Engineer: How does an antibody grip a site where greasy side chains lie beside an acidic loop? The target is a DUF5348 domain-containing protein from Treponema, possibly just one domain.

Target sequence: MAKETITGQLTFDINSGKFWITEAEEGAPLTSLEFGDTFEVFCNGKWVETGIEITNDDEGNLLFKLKNTNFAGILDGLEVRQEIQKP

Starting Fv: VH: QVQLVQSGAEVKKPGSSVKVSCKASGGNFNLYVISWVRQAPGQGLEYLGYIFRLVDYKNYNEKFKGRVTITADKSTSTAYMELSSLRSEDTAVYYCARFMKIPLSPDGDLIVWGQGTMVTVSS VL: DVVMTQSPLSLPVTLGQPASISCRSSQSLLTSKGNNMLNWFQQRPGQSPRRLIYKASYRDSGVPDRFSGSGSGTDFTLKISRVEAEDVGVYYCMQDKQQPYTFGQGTKLEIK

Backbone model:
């Protein structure tokens, strides 16, 4: 079975409520990410396995957070990748 | 302008369930965090939980975990609160309220309340 | 849970006179951003609550300037500089720093 790694930037579309991996140069959507999906984010020189979750800040605001990282709040622009199975 | 309109009063027997609706108009329902609060006759306010419809994220006050279910229907811009295994002490006015605490609107602090729904639990 | 305690619970006031309501939290409501996550609500007879003050001291849109909030950390005060007949109702403090959000017991303001 063939597998493909999709690499790009994390982007949130507020109108649809979906996160996307988008193309780094032109922002074209490459694949969508759902809550519960696993993927990797590049931080501190390495790829960290992660997923999207909801948390609160210390003023009670709802924030998006990346599991296993300190990234929270505005997540757009983070370098991410996901391995998908080719159809 | 944002408005929240709730379903009408209900009289229920102990052990049954009630489902209160909260229809939103104005604004973008996807961005709403809808909270549910109740007030027993002559008593103060008690927070039940919330739903963030955009991502179907929910949180319940632990006191009511297992008895309360909060849902939303995007197509009708309506949130629901269902309370099961009703007891006489669940007699209260139930309010929905929009508390605007979302990730992309740090100063979206507008609070809007529904008109309230009286739920009476008696035999 | 953060316990919110109001005093007094009953507040008879003469028209035109000042009123003061205290609220105390069991934990500090001050955040790392320097905000106090304390709200004041007014509930007129037969009506839904209405927010008057947020972040301890900021008046909500449309709230008369005779209402003011102060305090920090665990101790907060709502003041009405000159009570009017329309101010009759129950006043609640509420913390929104952490879930579950919790309310004070309420202070019933009456004209004597």
């Amino acid at each position: 079975m063939a597998k493909e790694t999709i690499t790009g930037q994390l982007t949130f579309d507020i109108n649809s409520g979906k996160f996307w991996i988008t193309e780094a140069e032109e922002g074209a959507p490459l694949t969508s990410l759902e809550f519960g999906d696993t993927f990797e984010v590049f931080c501190n020189g390495k790829w960290v396995e992660t997923g999207i979750e909801i948390t609160n800040d210390d003023e009670g605001n709802l924030l998006f957070k990346l599991k296993n990282t300190n990234f929270a709040g505005i997540l757009d622009g983070l370098e991410v990748r996901q391995e998908i199975q080719k159809p | 302008q944002v408005q929240l309109v709730q379903s009408g009063a209900e009289v229920k027997k102990p052990g049954s369930s009630v489902k209160v609706s909260c229809k939103a108009s104005g604004g973008n329902f996807n961005l709403y965090v809808i909270s549910w609060v109740r007030q027993a006759p002559g008593q103060g306010l008690e927070y039940l939980g919330y739903i963030f419809r955009l991502v179907d994220y929910k949180n319940y006050n632990e006191k009511f975990k297992g008895r309360v279910t909060i849902t939303a229907d995007k197509s009708t811009s309506t949130a629901y609160m269902e309370l099961s295994s009703l007891r006489s002490e669940d007699t209260a006015v139930y309010y929905c309220a929009r508390f605007m605490k979302i990730p992309l609107s740090p100063d979206g602090d507008l609070i809007v309340w529904g008109q309230g729904t009286m739920v009476t639990v008696s035999s | 849970d953060v316990v919110m305690t109001q005093s007094p619970l009953s507040l008879p006031v003469t028209l035109g006179q000042p009123a003061s309501i205290s609220c105390r939290s069991s934990q500090s409501l001050l955040t790392s951003k320097g905000n106090n996550m304390l709200n004041w609500f007014q509930q007129r007879p037969g009506q839904s609550p209405r927010r008057l003050i947020y972040k301890a001291s900021y008046r909500d849109s449309g709230v008369p300037d005779r209402f003011s909030g102060s305090g920090s950390g665990t101790d907060f005060t709502l003041k009405i500089s000159r009570v009017e007949a329309e101010d009759v109702g129950v006043y609640y403090c509420m913390q929104d720093k952490q879930q579950p959000y919790t309310f004070g017991q309420g202070t019933k303001l009456e004209i004597k």

Analyst: It must cover the hydrocarbon while leaving the charges with water or polar partners. Initially the heavy chain (HC) meets target Phe12, Ile14, Phe35, Ile54, Leu62 and Leu63, while the light chain (LC) faces target Asp57, Asp58 and Glu59. Numbering is sequential along each chain. All structures and outcomes here are computed, so they are plausible but unconfirmed by measurement.

Engineer: What does HC p.Ile102Thr do in CDR-H3?

Analyst: Predicted affinity stays about level, so the start remains the running best. Isoleucine and the smaller, more polar threonine both only graze target Leu62, so there is probably little to lose.

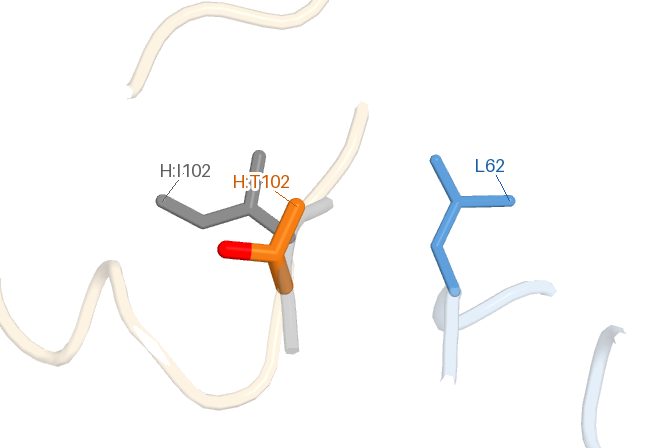
HC p.Ile102Thr beside target Leu62, with the old side chain gray, the new one orange and the target blue. Only one of the repeated predictions is pictured each time, with dashes for its possible hydrogen bonds; some don't hold up in repeat predictions, and the text doesn't count them.

Engineer: And its neighbor, HC p.Lys101Leu?

Analyst: Predicted affinity decreases, and lysine stays. It lightly brushes target Asn61 and Leu62, whereas the leucine design cannot be placed reliably, leaving the structural cause open.

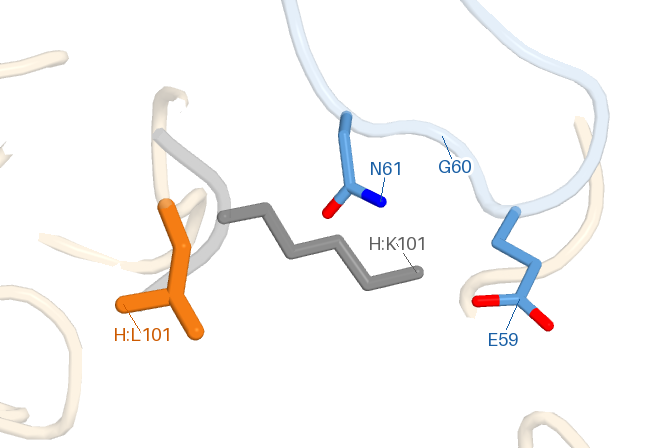
HC p.Lys101Leu with target Glu59, Gly60 and Asn61.

Engineer: What about LC p.Asp96Ser in CDR-L3?

Analyst: It is computed to be roughly neutral and is not kept. Either residue sits at the fringe of target Glu59 and Gly60, and removing the negative charge brings no evident benefit.

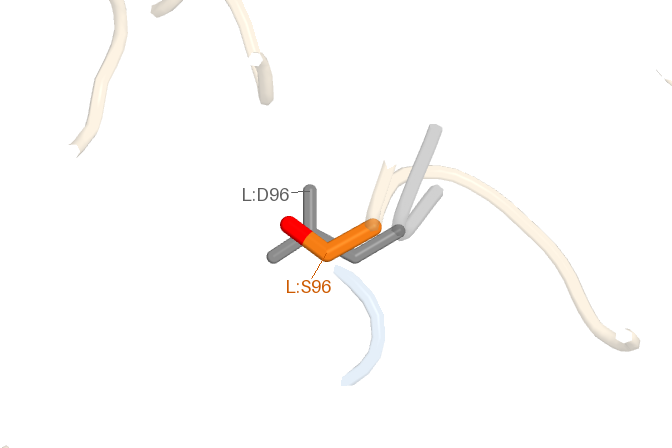
The site of LC p.Asp96Ser.

Engineer: How does HC p.Phe52Trp fare in CDR-H2?

Analyst: Predicted affinity increases, making this the running best. Phenylalanine rests on target Leu62, while tryptophan reaches target Phe64. HC Tyr57 now meets target Leu62, and HC Asn30 touches target Ile14 and hydrogen-bonds to its backbone. The larger ring plausibly fits this hydrophobic strand more fully.

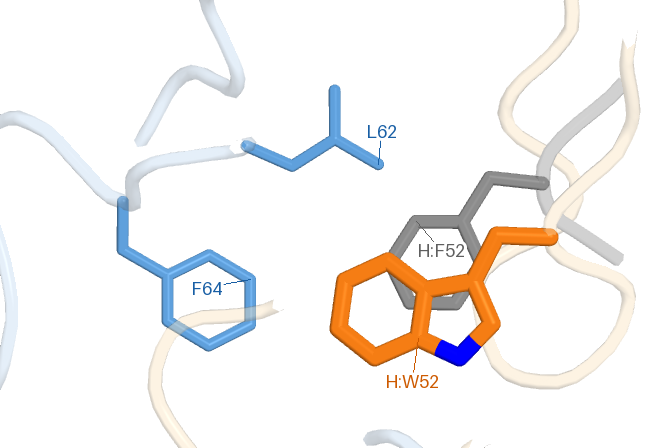
HC p.Phe52Trp with target Leu62 and Phe64.

Engineer: In the same loop, what follows from HC p.Leu54Asp?

Analyst: The change is computed to be unfavorable and is dropped. Leucine lies against target Phe12, Ile14 and Gly17, but aspartate only skims the glycine. HC Trp52 gains target Ile54, yet HC Val55 loses it, and HC Asn30 lets go of target Ile14. A carboxylate probably sheds water at too high a cost on this nonpolar patch.

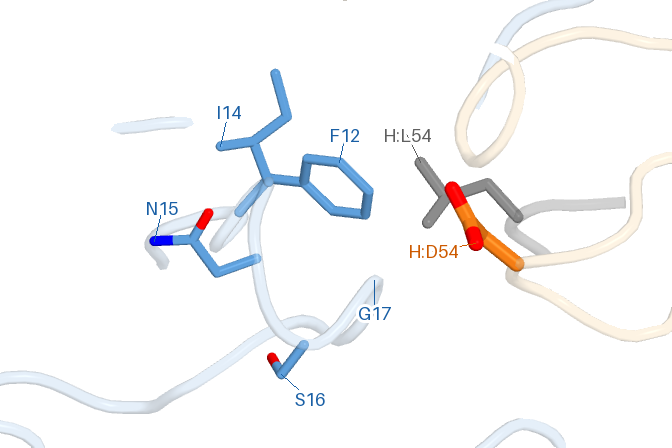
HC p.Leu54Asp with target Phe12, Ile14, Asn15, Ser16 and Gly17.

Engineer: What does HC p.Lys101Leu do with the tryptophan present?

Analyst: Again predicted affinity decreases, so lysine remains. Both residues form a backbone hydrogen bond with target Leu62, and the differences lie elsewhere. HC Pro103 loses target Phe64 and LC Lys97 loses target Asp58, while HC Leu104 gains target Phe64 and HC Trp52 gains target Ile54. A positive charge may suit the nearby acidic loop, though these mixed shifts do not establish that.

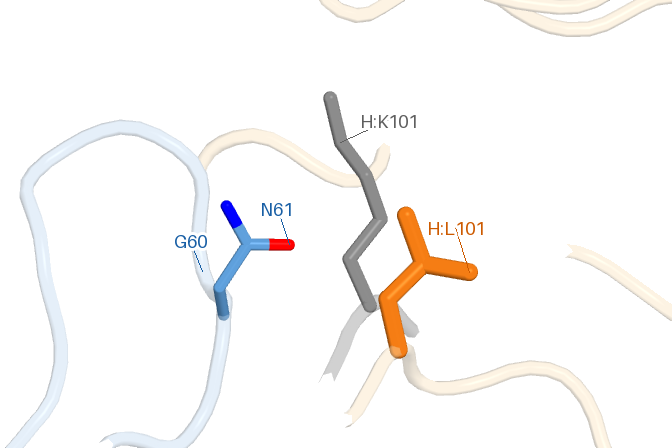
HC p.Lys101Leu with target Gly60 and Asn61.

Engineer: And HC p.Arg53Pro, back in CDR-H2?

Analyst: This is computed to be favorable and becomes the running best. Neither residue holds a steady contact with the target, and HC Pro103 loses target Phe64, so contacts do not explain it. Proline restricts the backbone and might help preshape the loop.

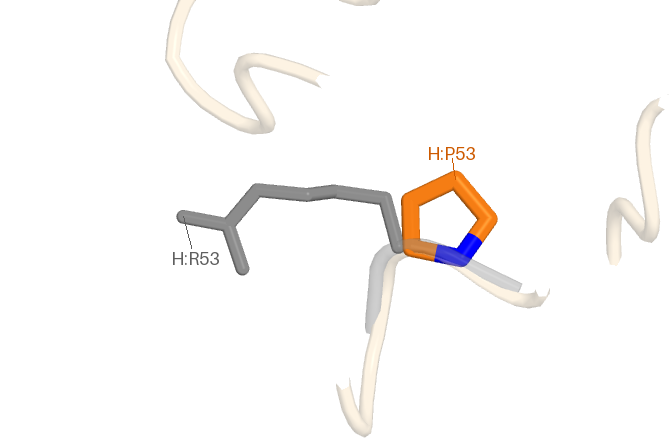
The site of HC p.Arg53Pro.

Engineer: What happens with LC p.Met37Lys in CDR-L1?

Analyst: Predicted affinity hardly moves, and methionine is retained. Its packing against target Glu59 gives way to a hydrogen bond from lysine to that residue's backbone, apparently an even trade.

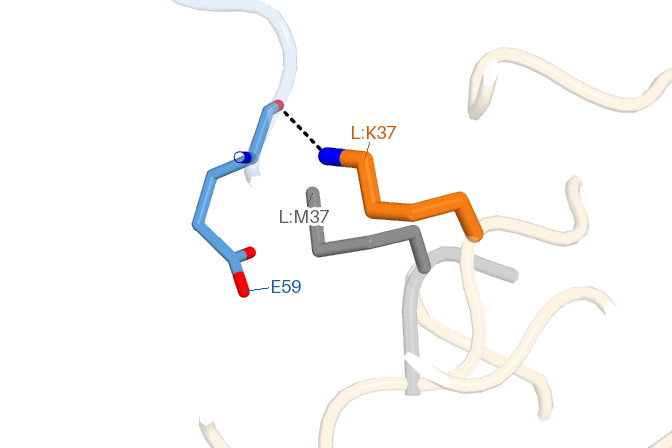
LC p.Met37Lys with target Glu59.

Engineer: And nearby LC p.Asn35Asp?

Analyst: The computed effect is about neutral, so asparagine stays. Both touch target Glu59, but aspartate replaces a hydrogen bond with a close approach of like charges. A new salt bridge from LC Lys55 to that glutamate may compensate.

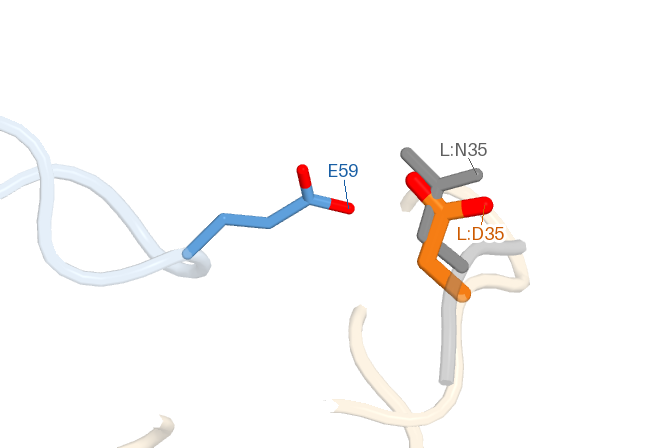
LC p.Asn35Asp with target Glu59.

Engineer: What if HC p.Ile102Thr and HC p.Pro103Leu come together?

Analyst: Predicted affinity increases, and both enter the running best. Proline touches only target Leu63. Leucine adds target Phe64, Gly73 and Ile74, plus a backbone hydrogen bond with target Leu62. HC Thr102 settles against that same Leu62, and HC Leu104 gains target Ile14. Unlike proline, leucine has a backbone NH to offer a strand. Since threonine alone is neutral in the earlier design, leucine is the likelier contributor, although the two may cooperate.

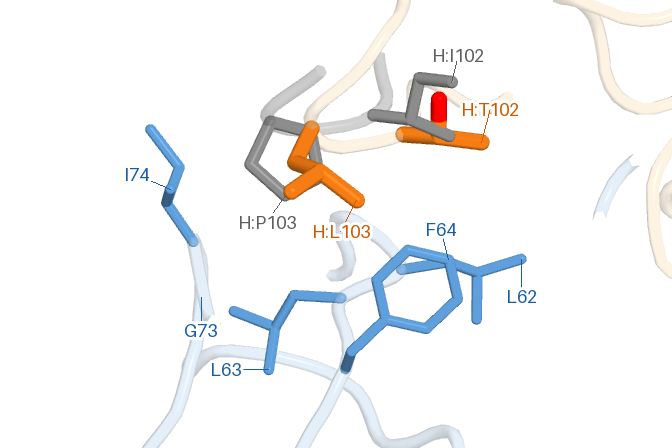
HC p.Pro103Leu and HC p.Ile102Thr with target Leu62, Leu63, Phe64, Gly73 and Ile74.

Engineer: How about HC p.Tyr57Ser with LC p.Lys33Tyr?

Analyst: The pair is computed to be unfavorable, and neither is kept. In CDR-H2, tyrosine covers target Ile54 and Leu62, whereas serine scarcely reaches the isoleucine. In CDR-L1, the new tyrosine still touches target Glu59 but lacks lysine's salt bridge to target Asp57. HC Leu103 also loses target Phe64. Lost packing, lost charge pairing or both could be responsible.

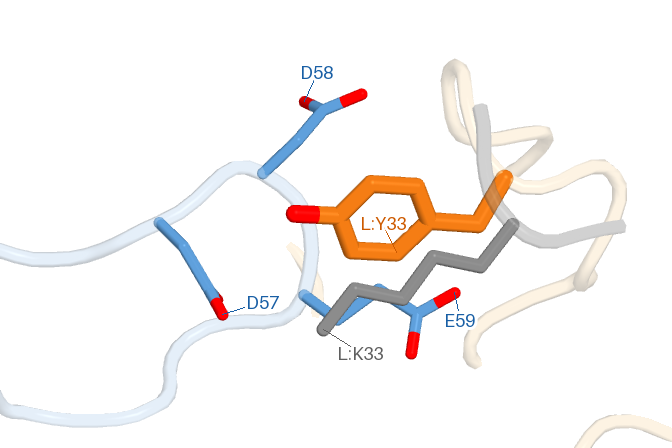
LC p.Lys33Tyr with target Asp57, Asp58 and Glu59.

Engineer: What does reversing a charge with LC p.Asp96Lys do?

Analyst: It leaves predicted affinity essentially unchanged, and aspartate stays. Aspartate grazes target Glu59 and Gly60, while lysine grazes only the glutamate, with no salt bridge appearing.

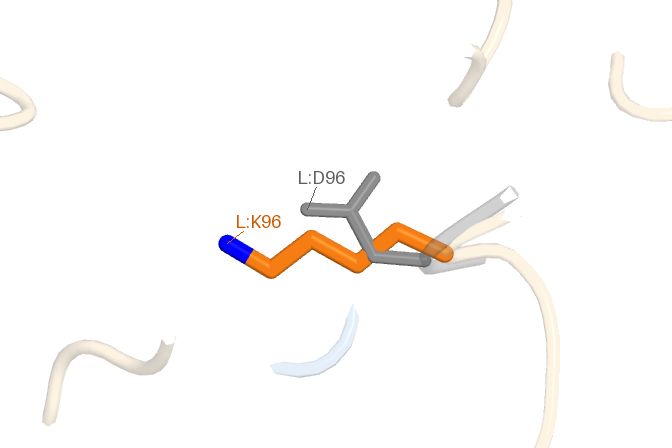
The site of LC p.Asp96Lys.

Engineer: And HC p.Met100Pro in CDR-H3?

Analyst: Predicted affinity increases, giving a new running best. Methionine leans on target Leu62, while proline merely brushes target Asn61. Around it, HC Lys101 gains a hydrogen bond to the backbone of target Glu59 and contact with target Gly60, and LC Lys97 bonds backbone to backbone with that glycine. HC Val55 loses target Gly17, and HC Thr102 loses target Leu62. Proline may seat the binder better against the acidic turn, outweighing the lost packing.

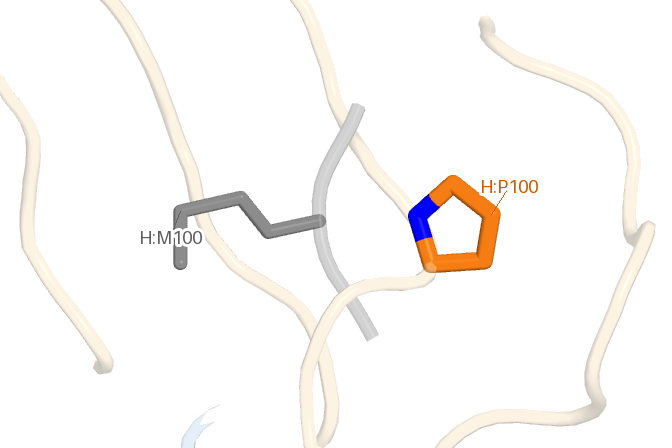
HC p.Met100Pro, with the old binder laid onto the new pose.

Engineer: What does LC p.Asp96Ser do in this design?

Analyst: Predicted affinity decreases sharply, so aspartate is retained. Both residues still only skim target Glu59 and Gly60. However, HC Trp52 loses target Ile54 and HC Lys101 loses target Gly60, although LC Lys33 gains a salt bridge to target Asp57. Serine and lysine are tolerated in earlier designs, so aspartate may support this particular loop arrangement. Its own target contacts cannot explain so large a drop.

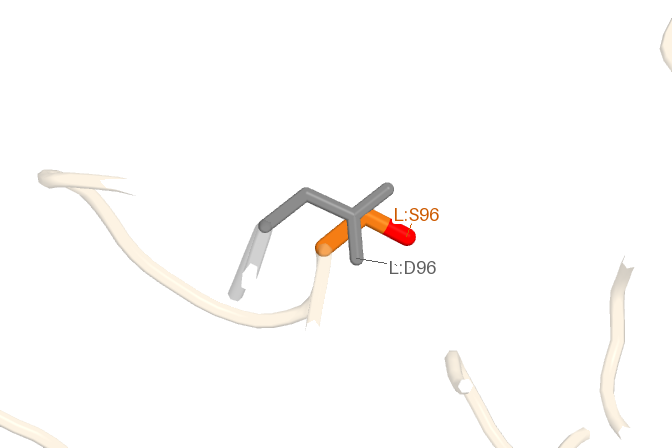
The site of LC p.Asp96Ser.

Engineer: And HC p.Pro100Leu with HC p.Leu103Ile?

Analyst: Together they are computed to be unfavorable, and the running best stands. HC Leu100 presses on target Leu62, as HC Val33 and HC Thr102 now do. HC Ile103 keeps leucine's backbone bond and its packing except on target Phe64. HC Lys101 loses target Glu59 and Gly60, and framework HC Lys74 loses its hydrogen bond to the backbone of target Ser16. Extra packing on one leucine seems insufficient compensation, but neither change can be blamed alone.

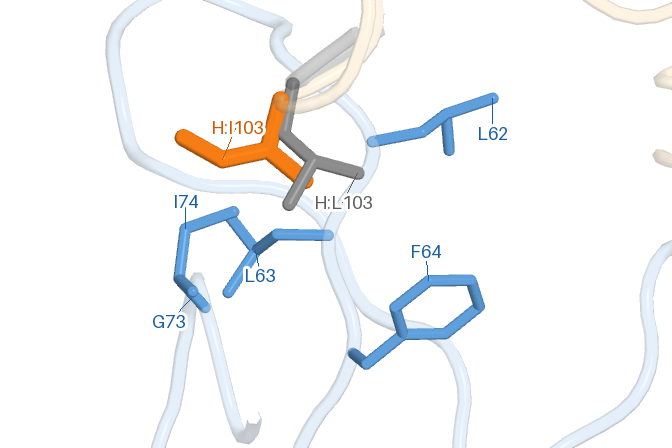
HC p.Leu103Ile with target Leu62, Leu63, Phe64, Gly73 and Ile74.

Engineer: Which design ranks highest overall?

Analyst: The one carrying HC p.Phe52Trp, p.Arg53Pro, p.Met100Pro, p.Ile102Thr and p.Pro103Leu, with the LC unchanged. Its predicted affinity is far above the start's, and its interface is modelled with confidence.

Its sequence: VH: QVQLVQSGAEVKKPGSSVKVSCKASGGNFNLYVISWVRQAPGQGLEYLGYIWPLVDYKNYNEKFKGRVTITADKSTSTAYMELSSLRSEDTAVYYCARFPKTLLSPDGDLIVWGQGTMVTVSS VL: DVVMTQSPLSLPVTLGQPASISCRSSQSLLTSKGNNMLNWFQQRPGQSPRRLIYKASYRDSGVPDRFSGSGSGTDFTLKISRVEAEDVGVYYCMQDKQQPYTFGQGTKLEIK

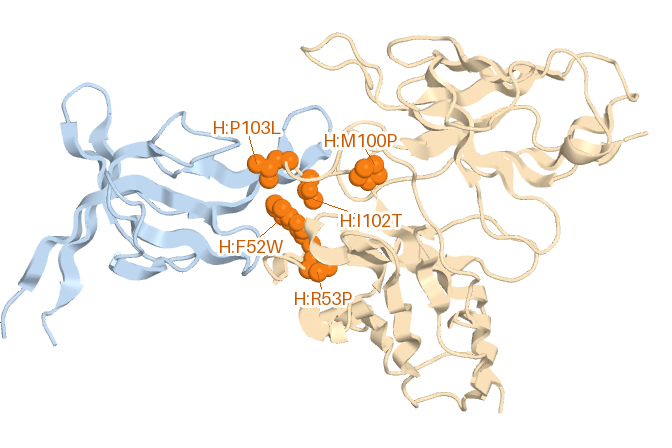
The whole final complex, with the target pale blue, the binder pale orange and side chains that differ from the start as orange spheres.

Engineer: So what does this target want from a binder?

Analyst: The predictions favor aromatic and aliphatic side chains at HC Trp52, Leu54, Val55 and Tyr57, covering target Phe12, Phe35, Ile54, Leu62 and Phe64. They favor backbone pairing with target Leu62 through HC Lys101 and HC Leu103, the latter also supplying hydrophobic bulk, and prolines at HC 53 and 100, probably for loop shape. Small polar LC Thr31, Ser32 and Asn35 hydrogen-bond to target Asp58 and Glu59, where extra lysines bring no computed gain. The predictions argue against aspartate at HC 54, leucine at HC 101, giving up HC Tyr57 and LC Lys33 together, and serine at LC 96 once HC Pro100 is in place.